Antibody Fv design against a CoA-binding domain-containing protein

The target is a CoA-binding domain-containing protein from the Terrabacteria group, possibly one domain of it: MMTSRHVSAELLHRLFRPRSIALVGATDNSRWSIFTFENLKTYGFSGPIYLVNPNRTIVHGEQAYKTLHALPEPVDLAFIMLPTKYVLSTIKEAAELGTTNFVVLTSGFSEVGERV

The starting Fv, numbered sequentially along each chain: VH: EVQLVESGGGLVQPGGSLRLSCATSGFTFDDYNMSWVRQPPGKALEWLGFIMTESQGETTEYSASVKGRFSISRDNSQSILYLQMNTLRAEDSATYYCARLIFGPAIMSYWGQGTSVTVSS VL: DIVMTQSPSSLAVSAGEKVTMSCKSSQSLFRSSNGLNYLAWYQQKPGQSPKLLIYWASNRASGVPDRFTGSGSGTDFTLTINGVQAEDLAVYYCKQFLSGHTFGGGTKLELK

Modelled complex:
Amino acid sequence: MMTSRHVSAELLHRLFRPRSIALVGATDNSRWSIFTFENLKTYGFSGPIYLVNPNRTIVHGEQAYKTLHALPEPVDLAFIMLPTKYVLSTIKEAAELGTTNFVVLTSGFSEVGERV
Amino acid sequence: EVQLVESGGGLVQPGGSLRLSCATSGFTFDDYNMSWVRQPPGKALEWLGFIMTESQGETTEYSASVKGRFSISRDNSQSILYLQMNTLRAEDSATYYCARLIFGPAIMSYWGQGTSVTVSS
Amino acid sequence: DIVMTQSPSSLAVSAGEKVTMSCKSSQSLFRSSNGLNYLAWYQQKPGQSPKLLIYWASNRASGVPDRFTGSGSGTDFTLTINGVQAEDLAVYYCKQFLSGHTFGGGTKLELK
């Protein structure tokens, strides 16, 4: 029995076919961040996964970007893993940069170490 | 509001040097790559180069027309971008613009008002 | 080096008309890995600095009216203004950023 998926790559394929994904508020201390990253890697997403954290240069063993506007391309799908008070402003910024699809993971979650 | 204000332009003789400044406000300067572009009077825009953020090593790139003569630097504590121009020639006469970049060094999201440089004996 | 060619060099239209202008690159600006065209359009009104208008060939920058449409792919790109207004009088520059950074020569839009 498969038991431990948060967001599977299969589900992403069925909903959209994103070419690129951003994990906004990614951190090694967040269950949402770890689970989402592991699921995307394990179950077959083949495009770039950009990790965004204003205060860490390495997250999940990979290079992190400080901001959305520093990414080398607009992403098709952004996972927003920030405290509730930052969600709307982050969606607005990402939308202005061309991102049209969003998944918001947890409200009031403080496991993101610092603001994104 | 995002503002970029160039200064330091003027009249300079061939072979001379000039340093342009771009004072910025209304955004977190440290987080943005920055670029310089020039426009000779009545002519098209010409890209000169860029500088990346401190977190990306402040890496610079230059157009062939200015490489070796011009250098770009930034002062993150004062939120100022600089263009040092050495060995100036008549063809360097132009309005010089600074620009804020998004998507790496790629898209000039905001531009300054420009400062005029005239190289003449 | 990628050469950028804009045409026409200038054109005059009446207010309310539809305007198209061309930008052609000597090499494809399309990158198949991400599906993006590495082209931007900038607007420069008389006496003013340039302003970002369109990026990634077809995305309007914030605050740019719907009458501006960027289209095309590969080597052939078009900027369309559907219903030109007096405030649209400007020189329009395309710029490639796939390999190096190159502006086109510009297209000047005038009202008759």

The structures and binding effects described here, however plausible, are predictions and have not been measured.

The first candidate is light Y55K, at a framework position where the tyrosine hydrogen-bonds to the backbone of target Glu96. The variant is predicted to be a better binder than the starting design. Lysine keeps the hydrogen bond and also packs against target Leu97. Its flexible chain and positive charge probably suit this acidic end of a helix. Y55K is carried forward into the running best.

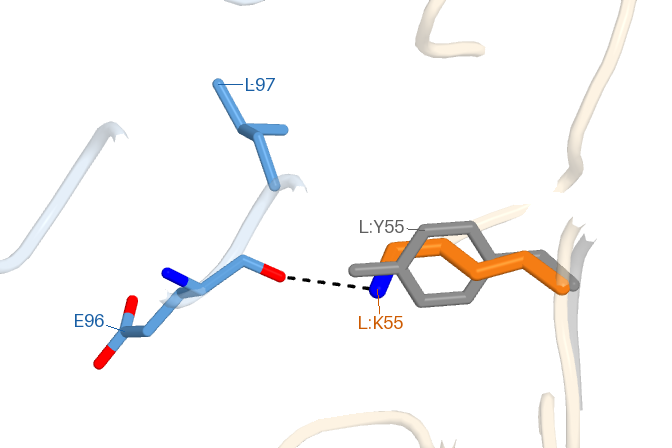
Light Y55K beside target Glu96 and Leu97, with the old binder overlaid on the new pose, the old side chain in gray, the new in orange and the target in blue. Throughout, dashed lines are the polar contacts of just the one model drawn; the text goes by what most predictions agree on, which may be fewer bonds.

Heavy M52R replaces a CDR-H2 methionine that has no steady contact with the target. The substitution has essentially no predicted effect on binding. Arginine also fails to engage the target, which may explain the tie, although light Ser62 now touches target Glu96. The running best is unchanged.

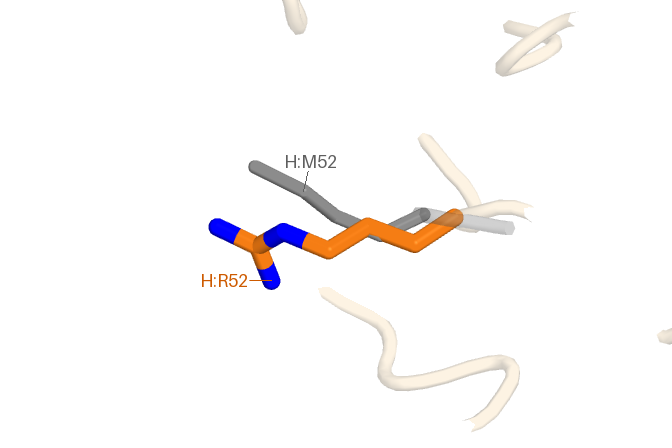
Heavy M52R, with no target residue near enough to draw.

Heavy G104F puts a ring on a CDR-H3 glycine that only grazes target His69, Ala70 and Leu71. The binder bearing it is predicted to underperform the running best. Phe104 gains a backbone-to-backbone hydrogen bond with target Leu71, so the contacts do not explain the loss. The loop may need glycine's small size or flexibility. Glycine stays.

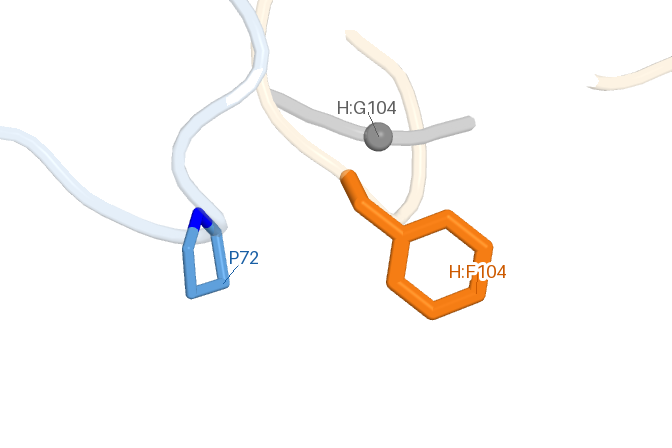
Heavy G104F beside target Pro72.

Light N59G removes a CDR-L2 side chain that brushes target Glu96, Leu97 and Gly98. Its computed effect on binding is about neutral. Glycine makes no steady contact, which suggests that the asparagine contributes little. The substitution is not kept.

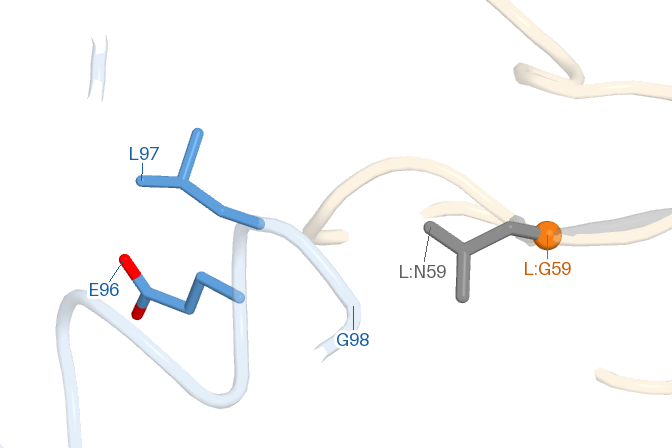
Light N59G near target Glu96, Leu97 and Gly98.

Heavy D31P + Y32F changes neighbors in CDR-H1. Asp31 forms a salt bridge with target Lys66, while Tyr32 packs against target His69 and hydrogen-bonds to it. This variant is predicted to be a far worse binder than the running best, and it cannot be placed on the target reliably. Losing the charge, losing the hydroxyl or stiffening the loop with proline could each be responsible. Both substitutions are dropped.

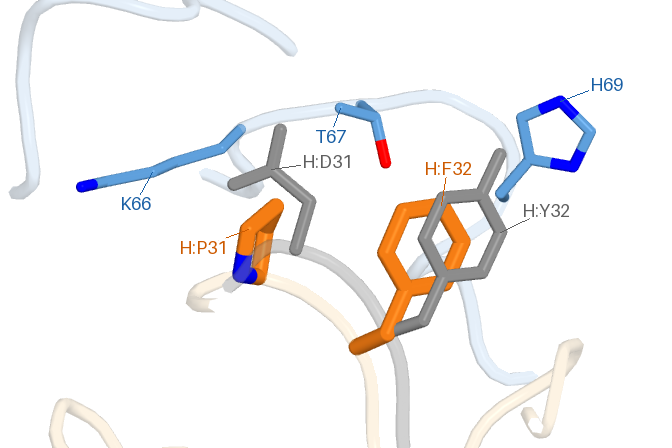
Heavy D31P + Y32F with target Lys66, Thr67 and His69.

The next candidate is heavy F103Q + light L36F. Phe103, in CDR-H3, makes a backbone-to-backbone hydrogen bond with target His69 and lies against Pro72, Glu73, Pro74 and Leu97. Leu36, in CDR-L1, rests on target Pro74. Together the substitutions leave predicted binding about where it was. Gln103 retains the bond to His69 and the packing on Pro74 and Leu97, and Phe36 still covers Pro74. A new hydrogen bond from Gln103 to the Leu97 backbone may offset the lost packing on Pro72 and Glu73. Neither substitution is kept.

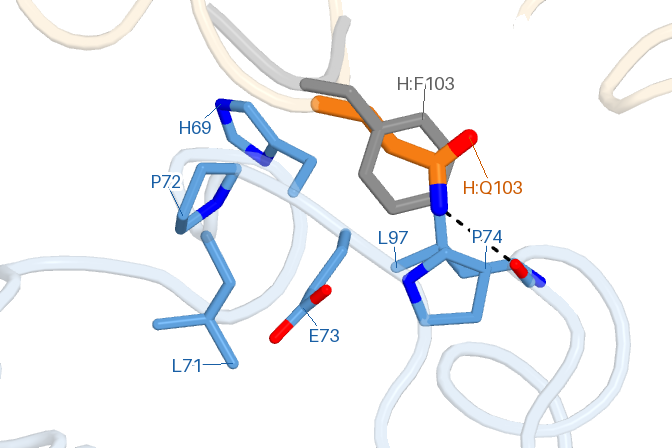
Heavy F103Q among target His69, Pro72, Glu73, Pro74 and Leu97.

Heavy I102H alters a CDR-H3 isoleucine that packs against target His69. The resulting binder is expected to underperform the running best. Histidine touches the same residue, so the contacts give no clear reason, but an aliphatic side chain may fit the target's ring better than a more polar one. Isoleucine stays.

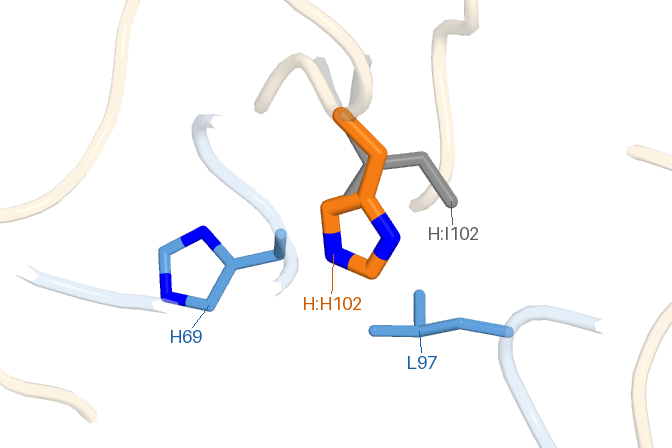
Heavy I102H near target His69 and Leu97.

Light R60Q takes the charge off a CDR-L2 residue with no steady target contact. The modelled effect on binding is close to nil. Glutamine makes no lasting contact either, so the position probably lies outside the working interface. The running best stands.

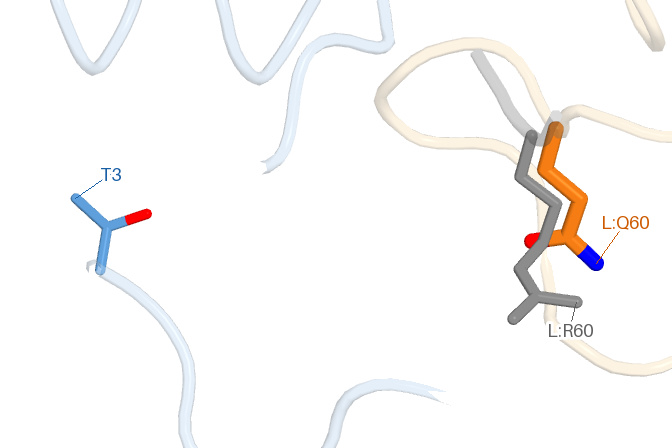
Light R60Q near target Thr3.

Heavy D31L + F103V replaces the aspartate paired with target Lys66 and the phenylalanine that spans target Pro72 to Pro74 and Leu97. The variant is predicted to be a worse binder than the running best. It also sits differently on the target: Leu31 hydrogen-bonds through its backbone to Lys41 and packs on Gly47 and Pro48, while Val103 meets Glu38 and His60. The move suggests that the pair holds the original site poorly, though neither substitution can be singled out. Both are discarded.

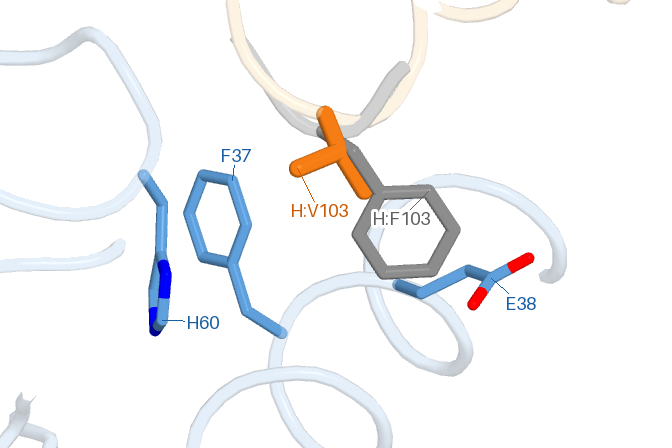
Heavy F103V near target Phe37, Glu38 and His60, with the old binder overlaid on the new pose.

Heavy D31G removes the side chain that forms the salt bridge with target Lys66. It weakens predicted binding. Gly31 makes a backbone hydrogen bond to target Thr67, and heavy Asp30 takes over the salt bridge. Heavy Ser55 and Gln56 also reach target Gln63 and Tyr65, respectively. These gains apparently fail to make up for the missing side chain or a looser loop. Asp31 stays.

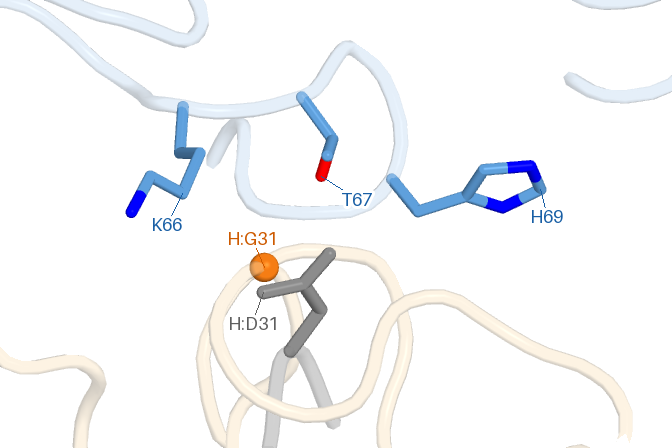
Heavy D31G with target Lys66, Thr67 and His69.

Heavy D31Y + F103M again changes the partner of target Lys66 and the ring lying against target Pro74 and Leu97. The binder bearing both is predicted to perform much like the running best. Tyr31 packs on target Lys66 and Thr67. Met103 keeps the backbone bond to target His69 and packs on His69, Glu73, Pro74 and Leu97. In this pairing, at least, packing seems able to stand in for the salt bridge, and a long flexible chain for the ring. The pair is not adopted.

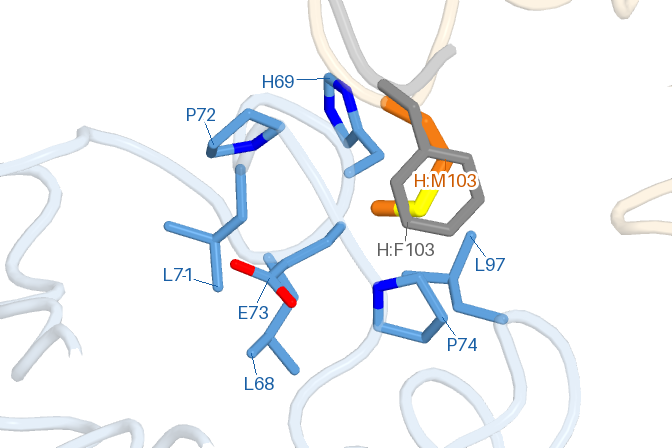
Heavy F103M among target His69, Pro72, Glu73, Pro74 and Leu97.

Heavy Y32K + light S33Y replaces the tyrosine on target His69 and a CDR-L1 serine that just reaches target Arg19. The predicted effect on binding is strongly unfavorable, and no dependable pose emerges. Losing the ring against His69 is a plausible cause, but so is crowding near Arg19. Neither is carried forward.

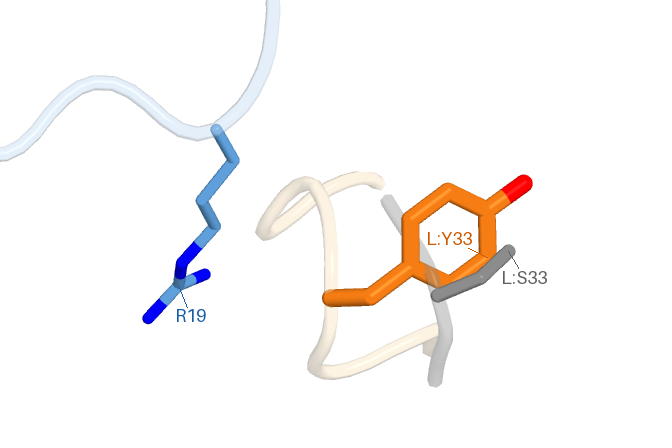
Light S33Y beside target Arg19.

Heavy F103S + light L36I changes two residues that both rest on target Pro74, with Phe103 also covering Pro72, Glu73 and Leu97. The variant is computed to be a far worse binder than the running best, with no trustworthy placement. Serine may be too short for a surface that glutamine and methionine can reach, although the altered branching at light 36 could also matter. Both are dropped.

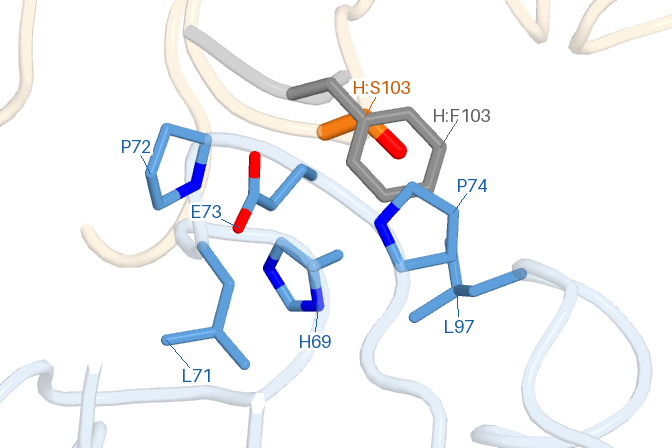
Heavy F103S with target His69, Pro72, Glu73, Pro74 and Leu97.

Light W56F shrinks a CDR-L2 ring that packs against target Glu73 and Pro74. It weakens binding in the prediction. Phenylalanine keeps Pro74 but loses Glu73, and a new contact between light Ser62 and target Glu96 does not compensate. The broader indole is probably needed to span both residues, and tryptophan stays.

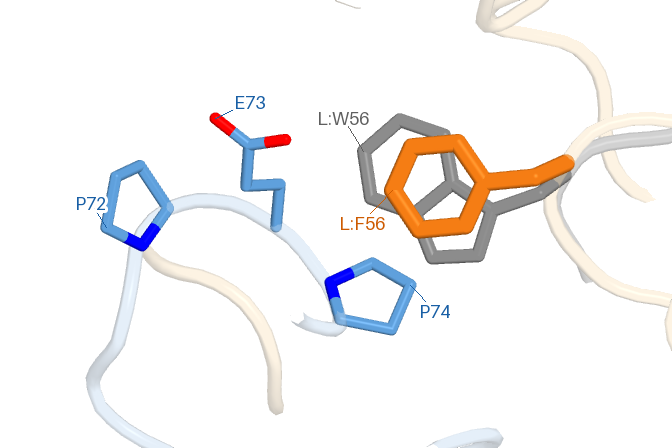
Light W56F beside target Pro72, Glu73 and Pro74.

Heavy S55W + light N59R changes a CDR-H2 serine with no steady target contact and the asparagine that brushes target Glu96 to Gly98. The binder bearing the pair is predicted to outperform the running best by a large margin. Trp55 lies across target Pro54, Asn55, Arg56, Thr57, Ala64, Tyr65 and Lys66, and hydrogen-bonds to the Ala64 backbone. Arg59 only skims target Pro74 and Gly98, and light Asn34 loses a hydrogen bond to target Glu73. The contacts point to the tryptophan covering a largely unused loop surface, but neither substitution is tested alone. Both join Y55K in the running best.

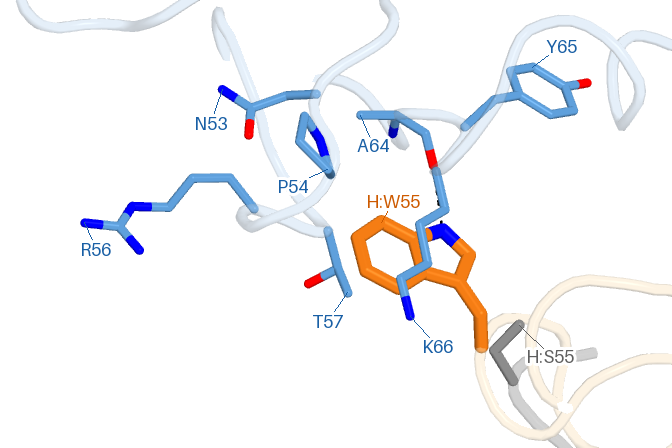
Heavy S55W against target Asn53, Pro54, Arg56, Thr57, Ala64, Tyr65 and Lys66.

Light N34W enlarges a CDR-L1 asparagine that now packs against target Glu73. Its predicted effect on binding is strongly unfavorable. Trp34 touches target Pro48 as well as Glu73, and light Gly35 gains a backbone hydrogen bond to target Arg19, but light Leu36 comes off Pro74. The bulky ring may shift the loop away from that proline. Asparagine stays.

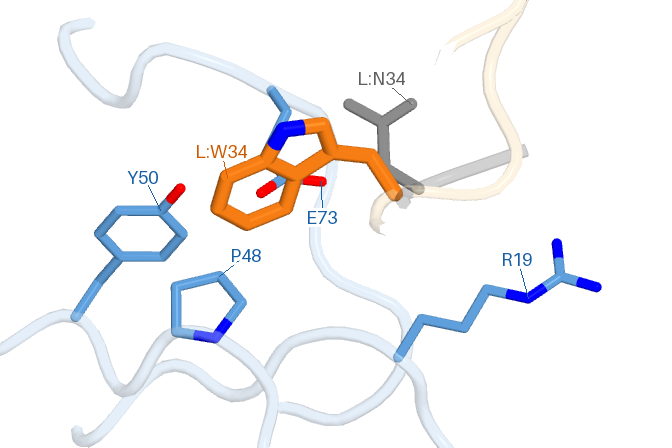
Light N34W among target Arg19, Pro48, Tyr50 and Glu73.

Heavy G104V adds a branched side chain to the glycine that lightly touches target His69 through Pro72. The variant is predicted to be a worse binder than the running best. Val104 gains the same backbone bond to target Leu71 as phenylalanine, and heavy Asp31 adds a backbone hydrogen bond to target His69. Again the contacts do not explain the loss, which supports the idea that the loop prefers glycine. The substitution is not kept.

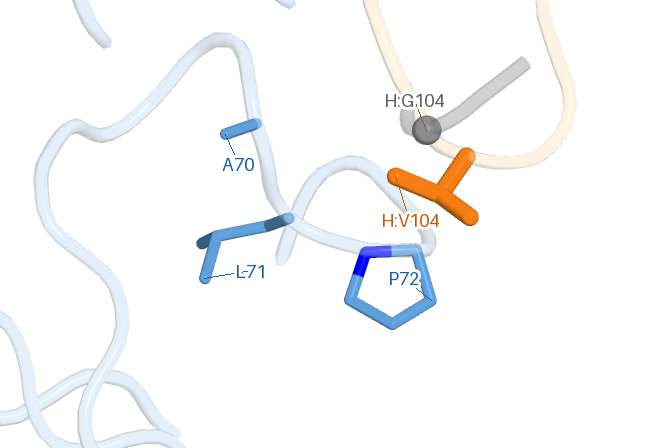
Heavy G104V beside target Ala70, Leu71 and Pro72.

The best design overall carries heavy S55W + light Y55K + light N59R. It is predicted to bind far better than the starting Fv, with a confidently modelled interface.

Its sequence is: VH: EVQLVESGGGLVQPGGSLRLSCATSGFTFDDYNMSWVRQPPGKALEWLGFIMTEWQGETTEYSASVKGRFSISRDNSQSILYLQMNTLRAEDSATYYCARLIFGPAIMSYWGQGTSVTVSS VL: DIVMTQSPSSLAVSAGEKVTMSCKSSQSLFRSSNGLNYLAWYQQKPGQSPKLLIKWASRRASGVPDRFTGSGSGTDFTLTINGVQAEDLAVYYCKQFLSGHTFGGGTKLELK

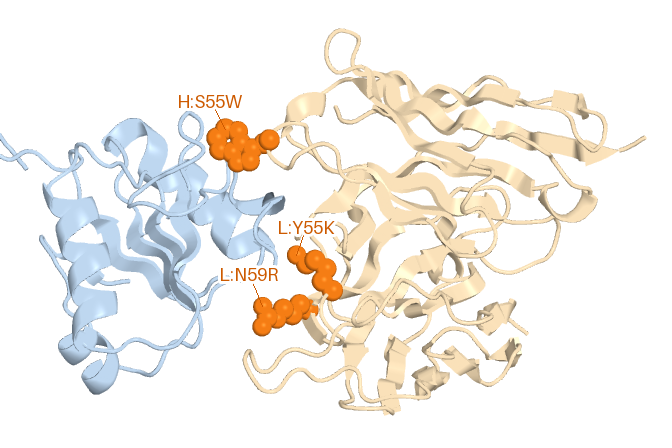
The final complex, with the target in pale blue, the binder in pale orange and the side chains that differ from the start as orange spheres.

The predictions favor a binder that covers the target's Pro54 to Thr57 loop, the stretch from Ala64 to Pro74, and Glu96 and Leu97. On the heavy chain, that means tryptophan at 55 against the loop and Ala64 to Lys66, and a residue at 31 that engages Lys66, such as aspartate. Tyr32 and Ile102 hold target His69. Heavy 103 appears to need a side chain long enough to reach target Pro74 and Leu97 while its backbone bonds to His69. Phenylalanine does this, and glutamine and methionine are tolerated in the pairs tried.

On the light chain, the predictions favor lysine at 55 by target Glu96, tryptophan at 56 across Glu73 and Pro74, and a hydrophobic residue at 36 on Pro74. Arg59 is retained, though its own contribution is unknown. They disfavor glycine at heavy 31, histidine at heavy 102, added bulk at heavy 104 or light 34, and a smaller ring at light 56. Pairs that replace heavy Tyr32 or put a short side chain at heavy 103 also fare poorly. Added contacts are no guarantee, since several candidates gain hydrogen bonds and still lose predicted binding.